# Reading a minibinder's interface with an actinomycete DNA-binding protein

The target is a DNA-binding protein from Actinomycetes, or possibly one domain of it. Its site is a surface of β-strands and neighbouring loops that mixes aromatic, aliphatic and charged side chains.

Target sequence: MDANVIASLDPIRLAGARCAECGTTTFPAQADCPRCARRTMNRIELPTEGVLWTWTTQTFQPKAPYAAPSTGFEPFPVGYVDLGDVIVEARLEADPEALRVGTRMRLVPLTLLVDGGQPVIGYAFAPATGGSA

Starting 90-residue minibinder: GIPPEVAILFATYFGIGNLAKYRDEDGREHLEIIERAPLDDEEIEEAARRMRDALDEGIISPETFEEAVDFWEERYGRDSVPEVLRLRRR

Here is the predicted structure of the unmutated complex.
């Protein structure tokens, strides 16, 4: 688990950073400000809810660090979720038919693999309410 | 700013980073791509072929594909656009 990506697991929280000089916020956390080009970033926890800004279906196996399940790669929804100060790419835990731009989204843990009884935990976003669906 | 439907294509095919927001002196909000490690020329060509294949297979609409090419030309220059993305049917 990358501490610059996952700040904590229970409850799940994402690690970000905010520039002390200009306020620019990043995900993952990093030391250098992308706007100021100085080591001015302070670590923060990011908001856990946001708004689906855009989405698509990932139709081919991504490069590392992605690992396909033992049953082989299957397409999955991926999107940009607007958390206010940063827009974050993430896998989406939802039926694609229920996704639309503007859907309220909440941060959830994503179990990727079960190996020896220990899950591999990443993150995803899911609709904040189950909706009338 | 980058259109949302173009941004997600660049994220999935070319691996651009997340988007930071900042405010300029006038208070206007802008989006900045938080660049990840750059792709080399071979990686760019392979990603471009995948995106073109997606257009040909109907996964990406012609309208969105055109927007993506236009954004690339505007941001990085016309000569930087991979040739496979310029080959389209009328």
């Amino acid at each position: 688990m990358d501490a610059n990506v996952i700040a904590s697991l229970d409850p799940i929280r994402l690690a970000g950073a905010r520039c002390a000089e200009c306020g620019t916020t990043t995900f993952p956390a990093q030391a250098d400000c992308p706007r100021c080009a100085r080591r001015t970033m302070n670590r923060i926890e990011l908001p856990t809810e946001g708004v689906l800004w855009t989405w698509t279906t990932q139709t081919f196996q991504p490069k590392a660090p992605y690992a396909a399940p033992s049953t082989g790669f299957e397409p999955f929804p991926v999107g940009y979720v607007d958390l206010g100060d940063v827009i974050v790419e993430a896998r989406l835990e939802a039926d694609p038919e229920a996704l639309r731009v503007g859907t309220r989204m909440r941060l959830v843990p994503l179990t990727l693999l079960v190996d020896g009884g220990q899950p591999v935990i990443g993150y995803a976003f899911a609709p904040a309410t189950g909706g009338s669906a | 700013g980058i259109p949302p439907e173009v941004a997600i294509l660049f994220a999935t095919y070319f691996g651009i980073g997340n988007l930071a927001k900042y405010r300029d002196e006038d208070g206007r909000e802008h989006l900045e791509i938080i660049e990840r490690a750059p792709l080399d020329d071979e990686e760019i060509e392979e990603a471009a072929r995948r995106m073109r294949d997606a257009l040909d297979e109907g996964i990406i609409s012609p309208e969105t594909f055109e927007e993506a090419v236009d954004f690339w030309e505007e941001r990085y220059g016309r000569d930087s656009v991979p040739e496979v993305l310029r080959l389209r049917r009328r």

The binder lays its first helix across the target's Trp53, Thr54 and Tyr80, while its first strand pairs with the target's backbone at Asp85 and Ile87. A second strand and second helix add further contacts.

All structures and binding effects here are computed predictions, not measurements. Each step alters the incumbent, the best design so far, and is compared with it.

## 1. Thr12 to Val and Leu19 to Trp

With Thr12 to Val and Leu19 to Trp, the binder ranks higher and becomes the incumbent. In the first helix, Thr12 only grazes the target's Thr56, Gln58, Phe60 and Val78, whereas valine, with a methyl replacing the hydroxyl, packs against them. In the first strand, Trp19 gives up leucine's contact with target Trp53 but adds a hydrogen bond to Tyr80, keeping the packing on Tyr80 and Ile87. Either substitution could account for the gain.

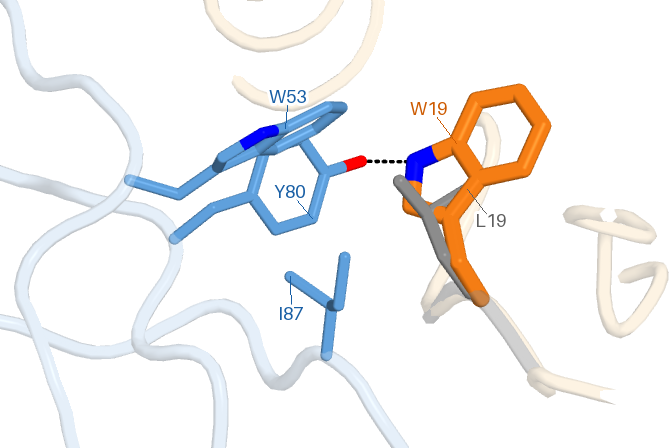
Leu19 to Trp, with the old side chain in gray, the new one in orange and target Trp53, Tyr80 and Ile87 in blue. Dashes in these pictures mark polar contacts in a single prediction; a bond that most other predictions lack is treated as absent in the text.

## 2. Ala20 to His

Changing Ala20 to His in the first strand reduces predicted binding. Alanine lightly brushes the target's Thr24, Thr25 and Asp85. Histidine rests against Thr24, and binder Glu32 gains a salt bridge to target Arg35. These added contacts do not explain the decline, and Ala20 stays.

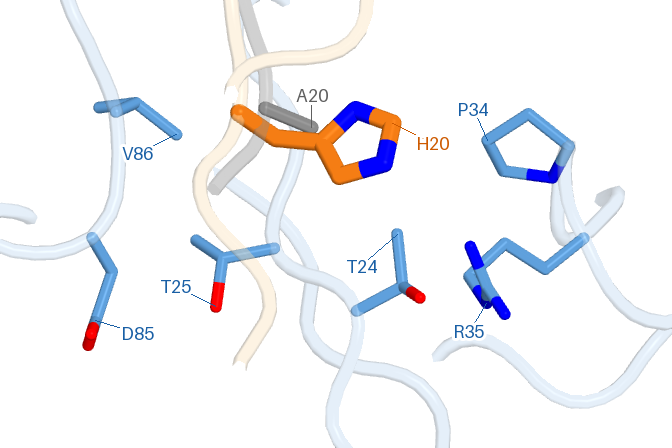
Ala20 to His near target Thr24, Thr25, Arg35 and Asp85.

## 3. Val12 to Leu and Leu31 to Ile

Val12 to Leu, combined with Leu31 to Ile in the second strand, ranks far lower. Leu12 keeps the target's Gln58 and Phe60 but loses Thr56 and Val78, while Ile31 keeps Ile87 but loses Trp53. The backbone hydrogen bond from binder Pro4 to target Thr54 also goes. Both positions remain hydrophobic, so shape probably matters at one or both.

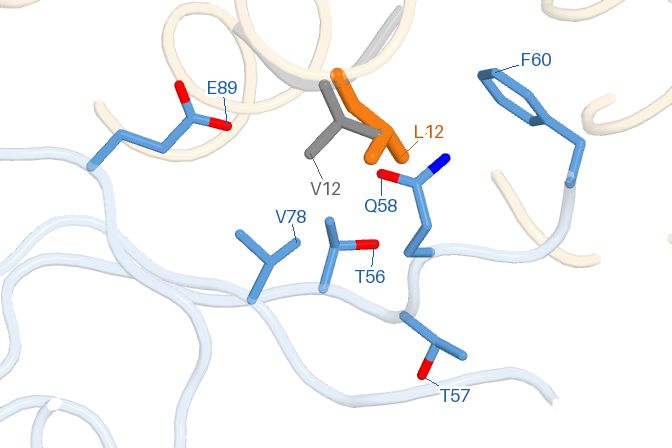
Val12 to Leu among target Thr56, Gln58, Phe60 and Val78.

## 4. Ala7 to Ser

Predicted binding is sharply reduced by Ala7 to Ser in the first helix. Both residues lie against the target's Trp53 and Tyr80, so the contacts offer no explanation. Burying a hydroxyl against these rings may be costly, and serine also favors a helix less than alanine does.

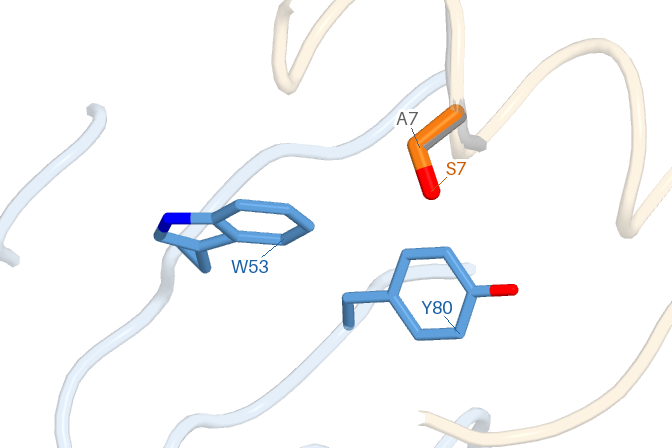
Ala7 to Ser beside target Trp53 and Tyr80.

## 5. Leu31 to Asp

The Leu31 to Asp variant ranks far lower. Leucine covers the target's Trp53 and Ile87, whereas aspartate finds no stable partner, and binder Asn18 loses its hydrogen bond to the backbone of target Phe27. A short, charged side chain appears ill suited to this nonpolar patch.

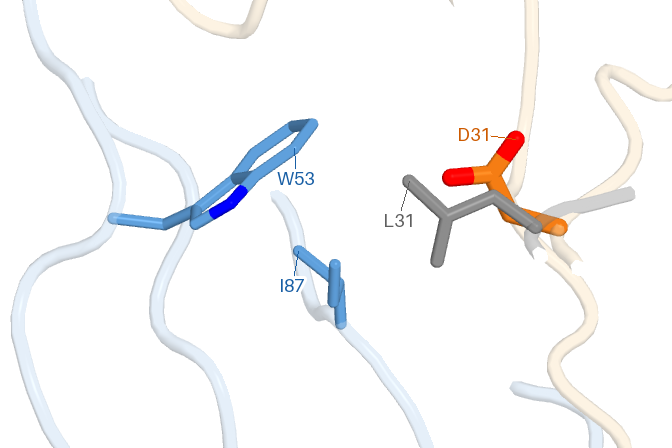
Leu31 to Asp near target Trp53 and Ile87.

## 6. Gly17 to Tyr

Substituting Gly17 to Tyr in the first strand greatly reduces predicted binding. The backbone hydrogen bond to target Tyr80 survives, but the new ring adds no packing. Elsewhere, binder Pro4 loses its bond to target Thr54, and binder Leu31 parts from target Ile87. The position may need glycine's small size or backbone freedom.

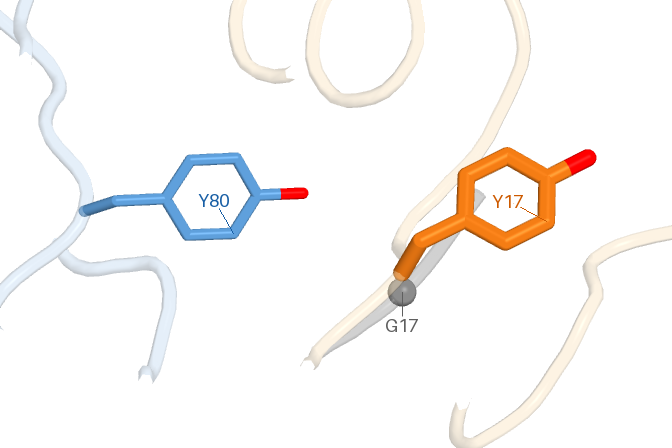
Gly17 to Tyr beside target Tyr80.

## 7. Tyr13 to Leu and Trp19 to Leu

Tyr13 to Leu together with Trp19 to Leu ranks lower. In the first helix, Leu13 still meets the target's Phe60. Leu19 recovers Trp53 but cannot make tryptophan's hydrogen bond to Tyr80, and binder Ile8 and Val12 both leave target Val78. This is consistent with a useful Trp19, though losing the ring at position 13 could matter too.

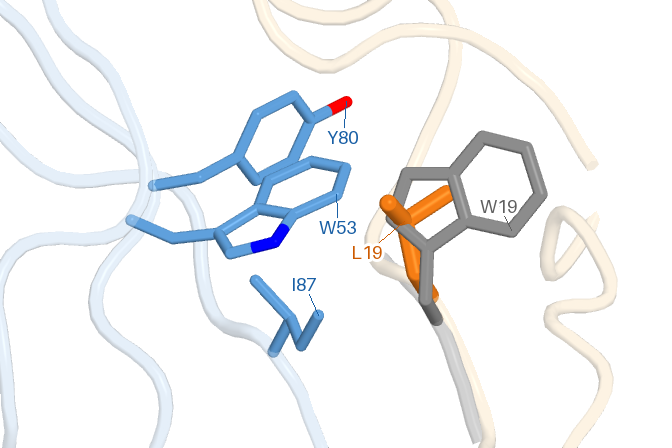
Trp19 to Leu near target Trp53, Tyr80 and Ile87.

## 8. Ala11 to Lys

With Ala11 to Lys in the first helix, predicted binding is much reduced. Like alanine, lysine lies against the target's Tyr80 and Glu89, but no salt bridge forms. Binder Asn18 loses its packing on target Val88 and its hydrogen bond to the Glu89 backbone. Although contacts appear farther along the strand, the long, charged side chain seems to unsettle this region.

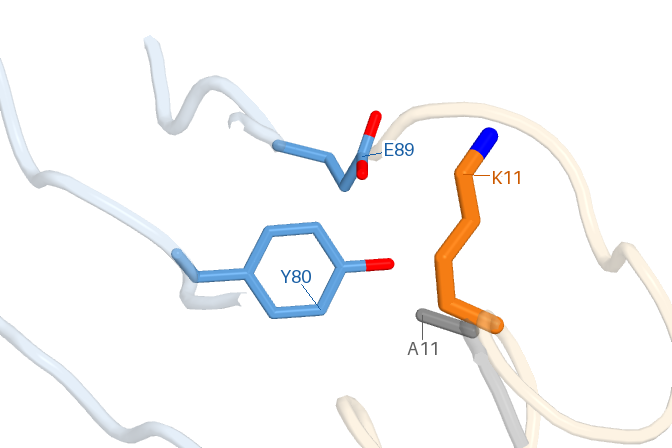
Ala11 to Lys beside target Tyr80 and Glu89.

## 9. Leu9 to His

Leu9 to His, also in the first helix, leaves predicted binding essentially unchanged, and the incumbent stands. Leucine packs against the target's Thr56, which histidine only skims. Binder Val12 and Leu31 shed some packing as well. The leucine's contact with Thr56 appears to contribute little.

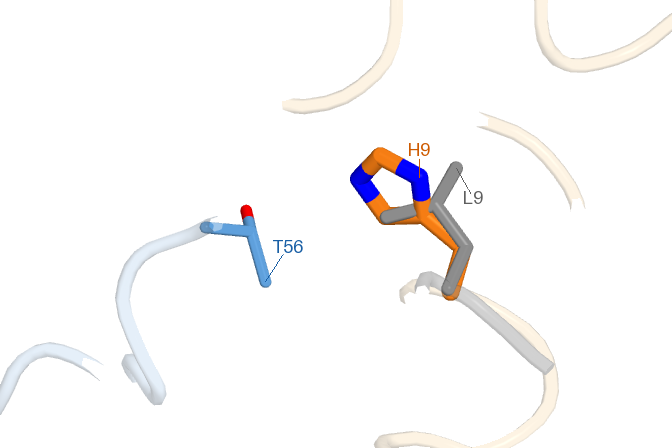
Leu9 to His near target Thr56.

## 10. Tyr13 to Lys and Asn18 to Tyr

The pair Tyr13 to Lys and Asn18 to Tyr ranks far lower, and the binder can no longer be placed reliably. In the incumbent, Tyr13 rests on the target's Phe60, while Asn18 hydrogen-bonds to the backbone of Phe27 and Glu89. Tyrosine is unlikely to reproduce that compact amide's bonds, but the two effects cannot be separated.

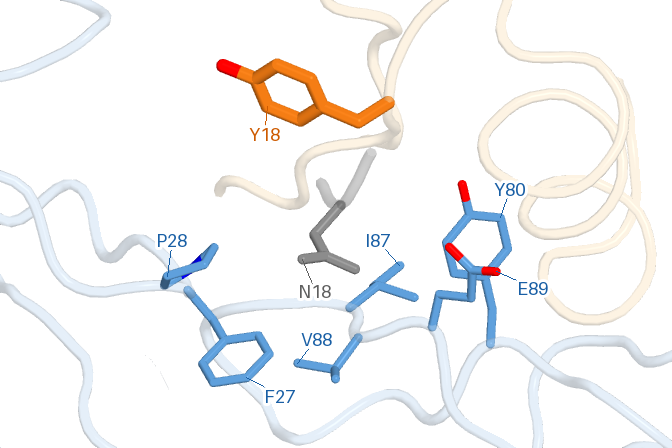
Asn18 to Tyr, overlaid on the earlier design's pose, near target Phe27, Val88 and Glu89.

## 11. Ala11 to Ile

Ala11 to Ile improves predicted binding and is carried forward in the new incumbent. Its target partners remain Tyr80 and Glu89. Binder Glu32 gains packing on target Arg35, while binder Ile8 and Val12 lose target Val78, and Val12 also leaves Thr56. Isoleucine probably covers the tyrosine more fully than alanine, without lysine's length or charge.

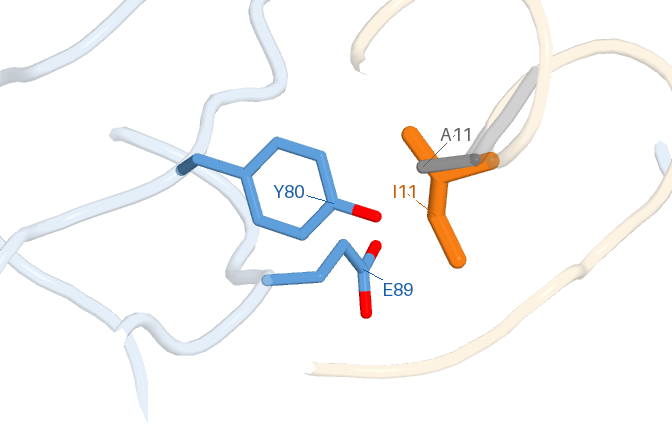
Ala11 to Ile beside target Tyr80 and Glu89.

## 12. Arg36 to Glu and Arg50 to Leu

Arg36 to Glu with Arg50 to Leu ranks far lower. From a binder loop, Arg36 forms a salt bridge with the target's Glu89; glutamate carries the same charge as that partner and makes no lasting contact. In the second helix, Leu50 still meets target Phe60, but binder Glu43 loses its salt bridge to target Lys63. Charge reversal is a plausible cause, though not an isolated one.

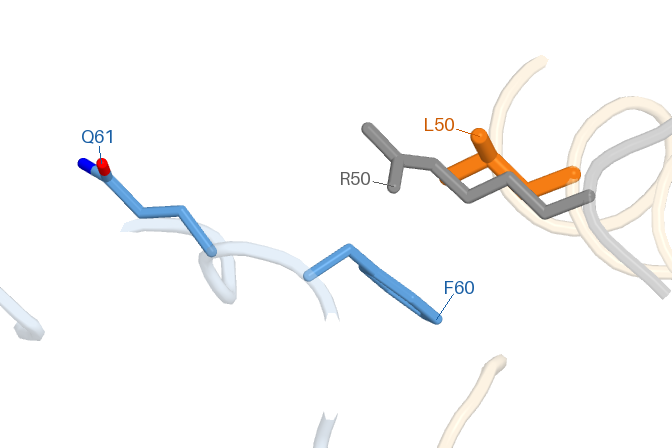
Arg50 to Leu near target Phe60 and Gln61.

## 13. Trp19 to Leu and Ile34 to Ser

Predicted binding falls steeply with Trp19 to Leu and Ile34 to Ser, and no dependable pose emerges. The substitutions remove the indole that bonds to the target's Tyr80 and the second-strand side chain that packs on its Thr26. Leu19 is compatible with a pose in earlier designs, which casts suspicion on Ser34 or on the combination.

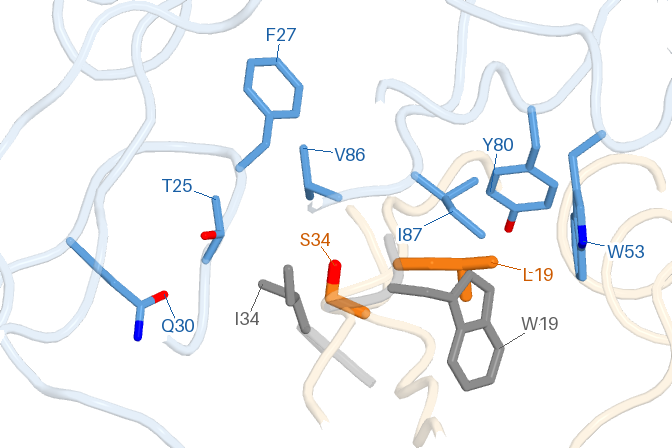
Trp19 to Leu and Ile34 to Ser, with target Thr25, Phe27, Trp53, Tyr80 and Ile87.

## 14. Arg50 to Tyr

On its own, Arg50 to Tyr ranks lower. Both side chains lie against the target's Phe60, and the contacts are otherwise unaltered. Arginine may offer a cation–π interaction or a flexible fit that tyrosine cannot match.

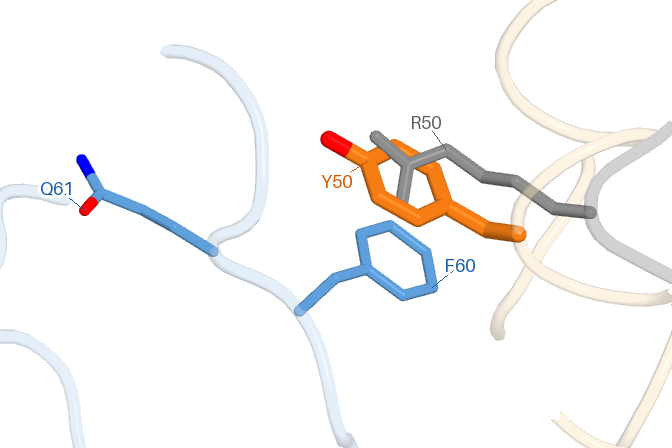
Arg50 to Tyr near target Phe60 and Gln61.

## 15. Arg36 to Pro

Arg36 to Pro brings a large reduction in predicted binding. The salt bridge to target Glu89 disappears. Binder Glu32 also leaves target Pro34 and Arg35, and binder Glu43 loses target Lys63. The same losses accompany Glu36 in step 12, suggesting that the arginine helps hold this region in place, although proline may also distort the loop.

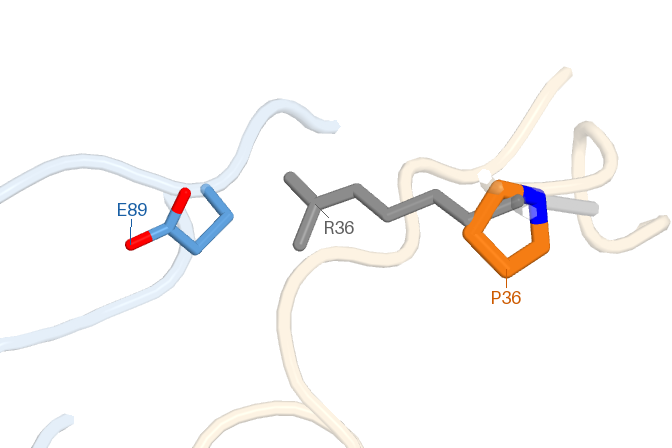
Arg36 to Pro near target Glu89.

## 16. Arg50 to Trp

The binder ranks far lower with Arg50 to Trp. Tryptophan maintains the contact with target Phe60, yet binder Glu32 and Glu43 again lose their target partners. Every replacement tried here touches Phe60 and none comes with a gain, so nonpolar contact alone seems insufficient. The bulky indole may additionally shift the helix.

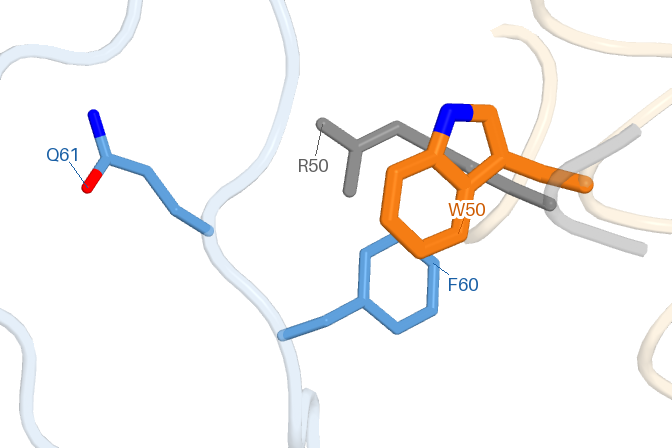
Arg50 to Trp near target Phe60 and Gln61.

## 17. Ile2 to Glu

Ile2 to Glu, in the binder's N-terminal loop, greatly reduces predicted binding and leaves the pose uncertain. Isoleucine only grazes the target's Trp53, too slight a contact to explain the result. A charge may be unwelcome beside that ring, or Ile2 may support the binder's own fold.

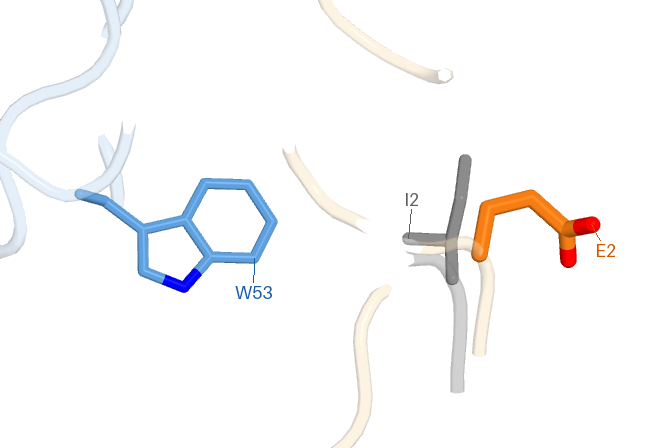
Ile2 to Glu near target Trp53.

## The final design and what the target favors

The best design is the incumbent from step 11, carrying Ala11 to Ile, Thr12 to Val and Leu19 to Trp. It ranks higher than the start, and its interface is confidently predicted.

Final sequence: GIPPEVAILFIVYFGIGNWAKYRDEDGREHLEIIERAPLDDEEIEEAARRMRDALDEGIISPETFEEAVDFWEERYGRDSVPEVLRLRRR

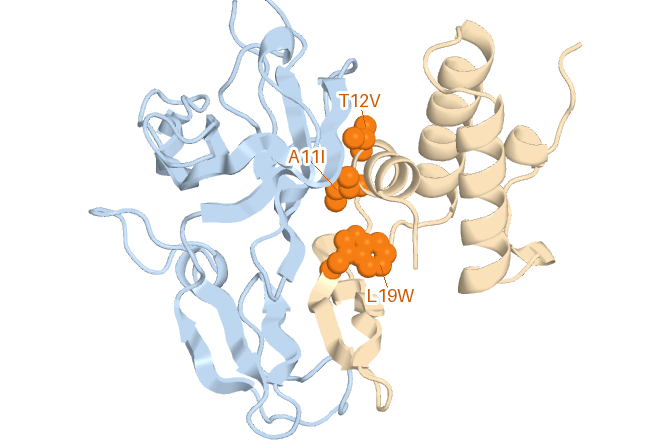
The final complex, with the target in pale blue, the binder in pale orange and side chains that differ from the start as orange spheres.

The predictions favor nonpolar cover for the target's Trp53, Tyr80 and Ile87, supplied by binder Pro4, Ala7, Ile8, Ile11, Trp19 and Leu31. Isoleucine at position 11 is the only gain traced to a single substitution. Val12 against target Phe60 and Trp19 bonded to target Tyr80 are supported as a pair.

Around this core, the favored design keeps Gly17 and Ala20 small, Asn18 bonded to the target's backbone, and the strand paired through Trp19 and Lys21. Its salt bridges run from binder Lys21, Arg36 and Glu43 to target Asp82, Glu89 and Lys63, respectively, though Lys21 and Glu43 are never varied. Arginine is preferred at position 50, while position 9 tolerates histidine.

The predictions disfavor a hydroxyl at binder position 7, the charges tried at 2, 11 and 31, rings at 17, 20 and 50, and the loss of Arg36.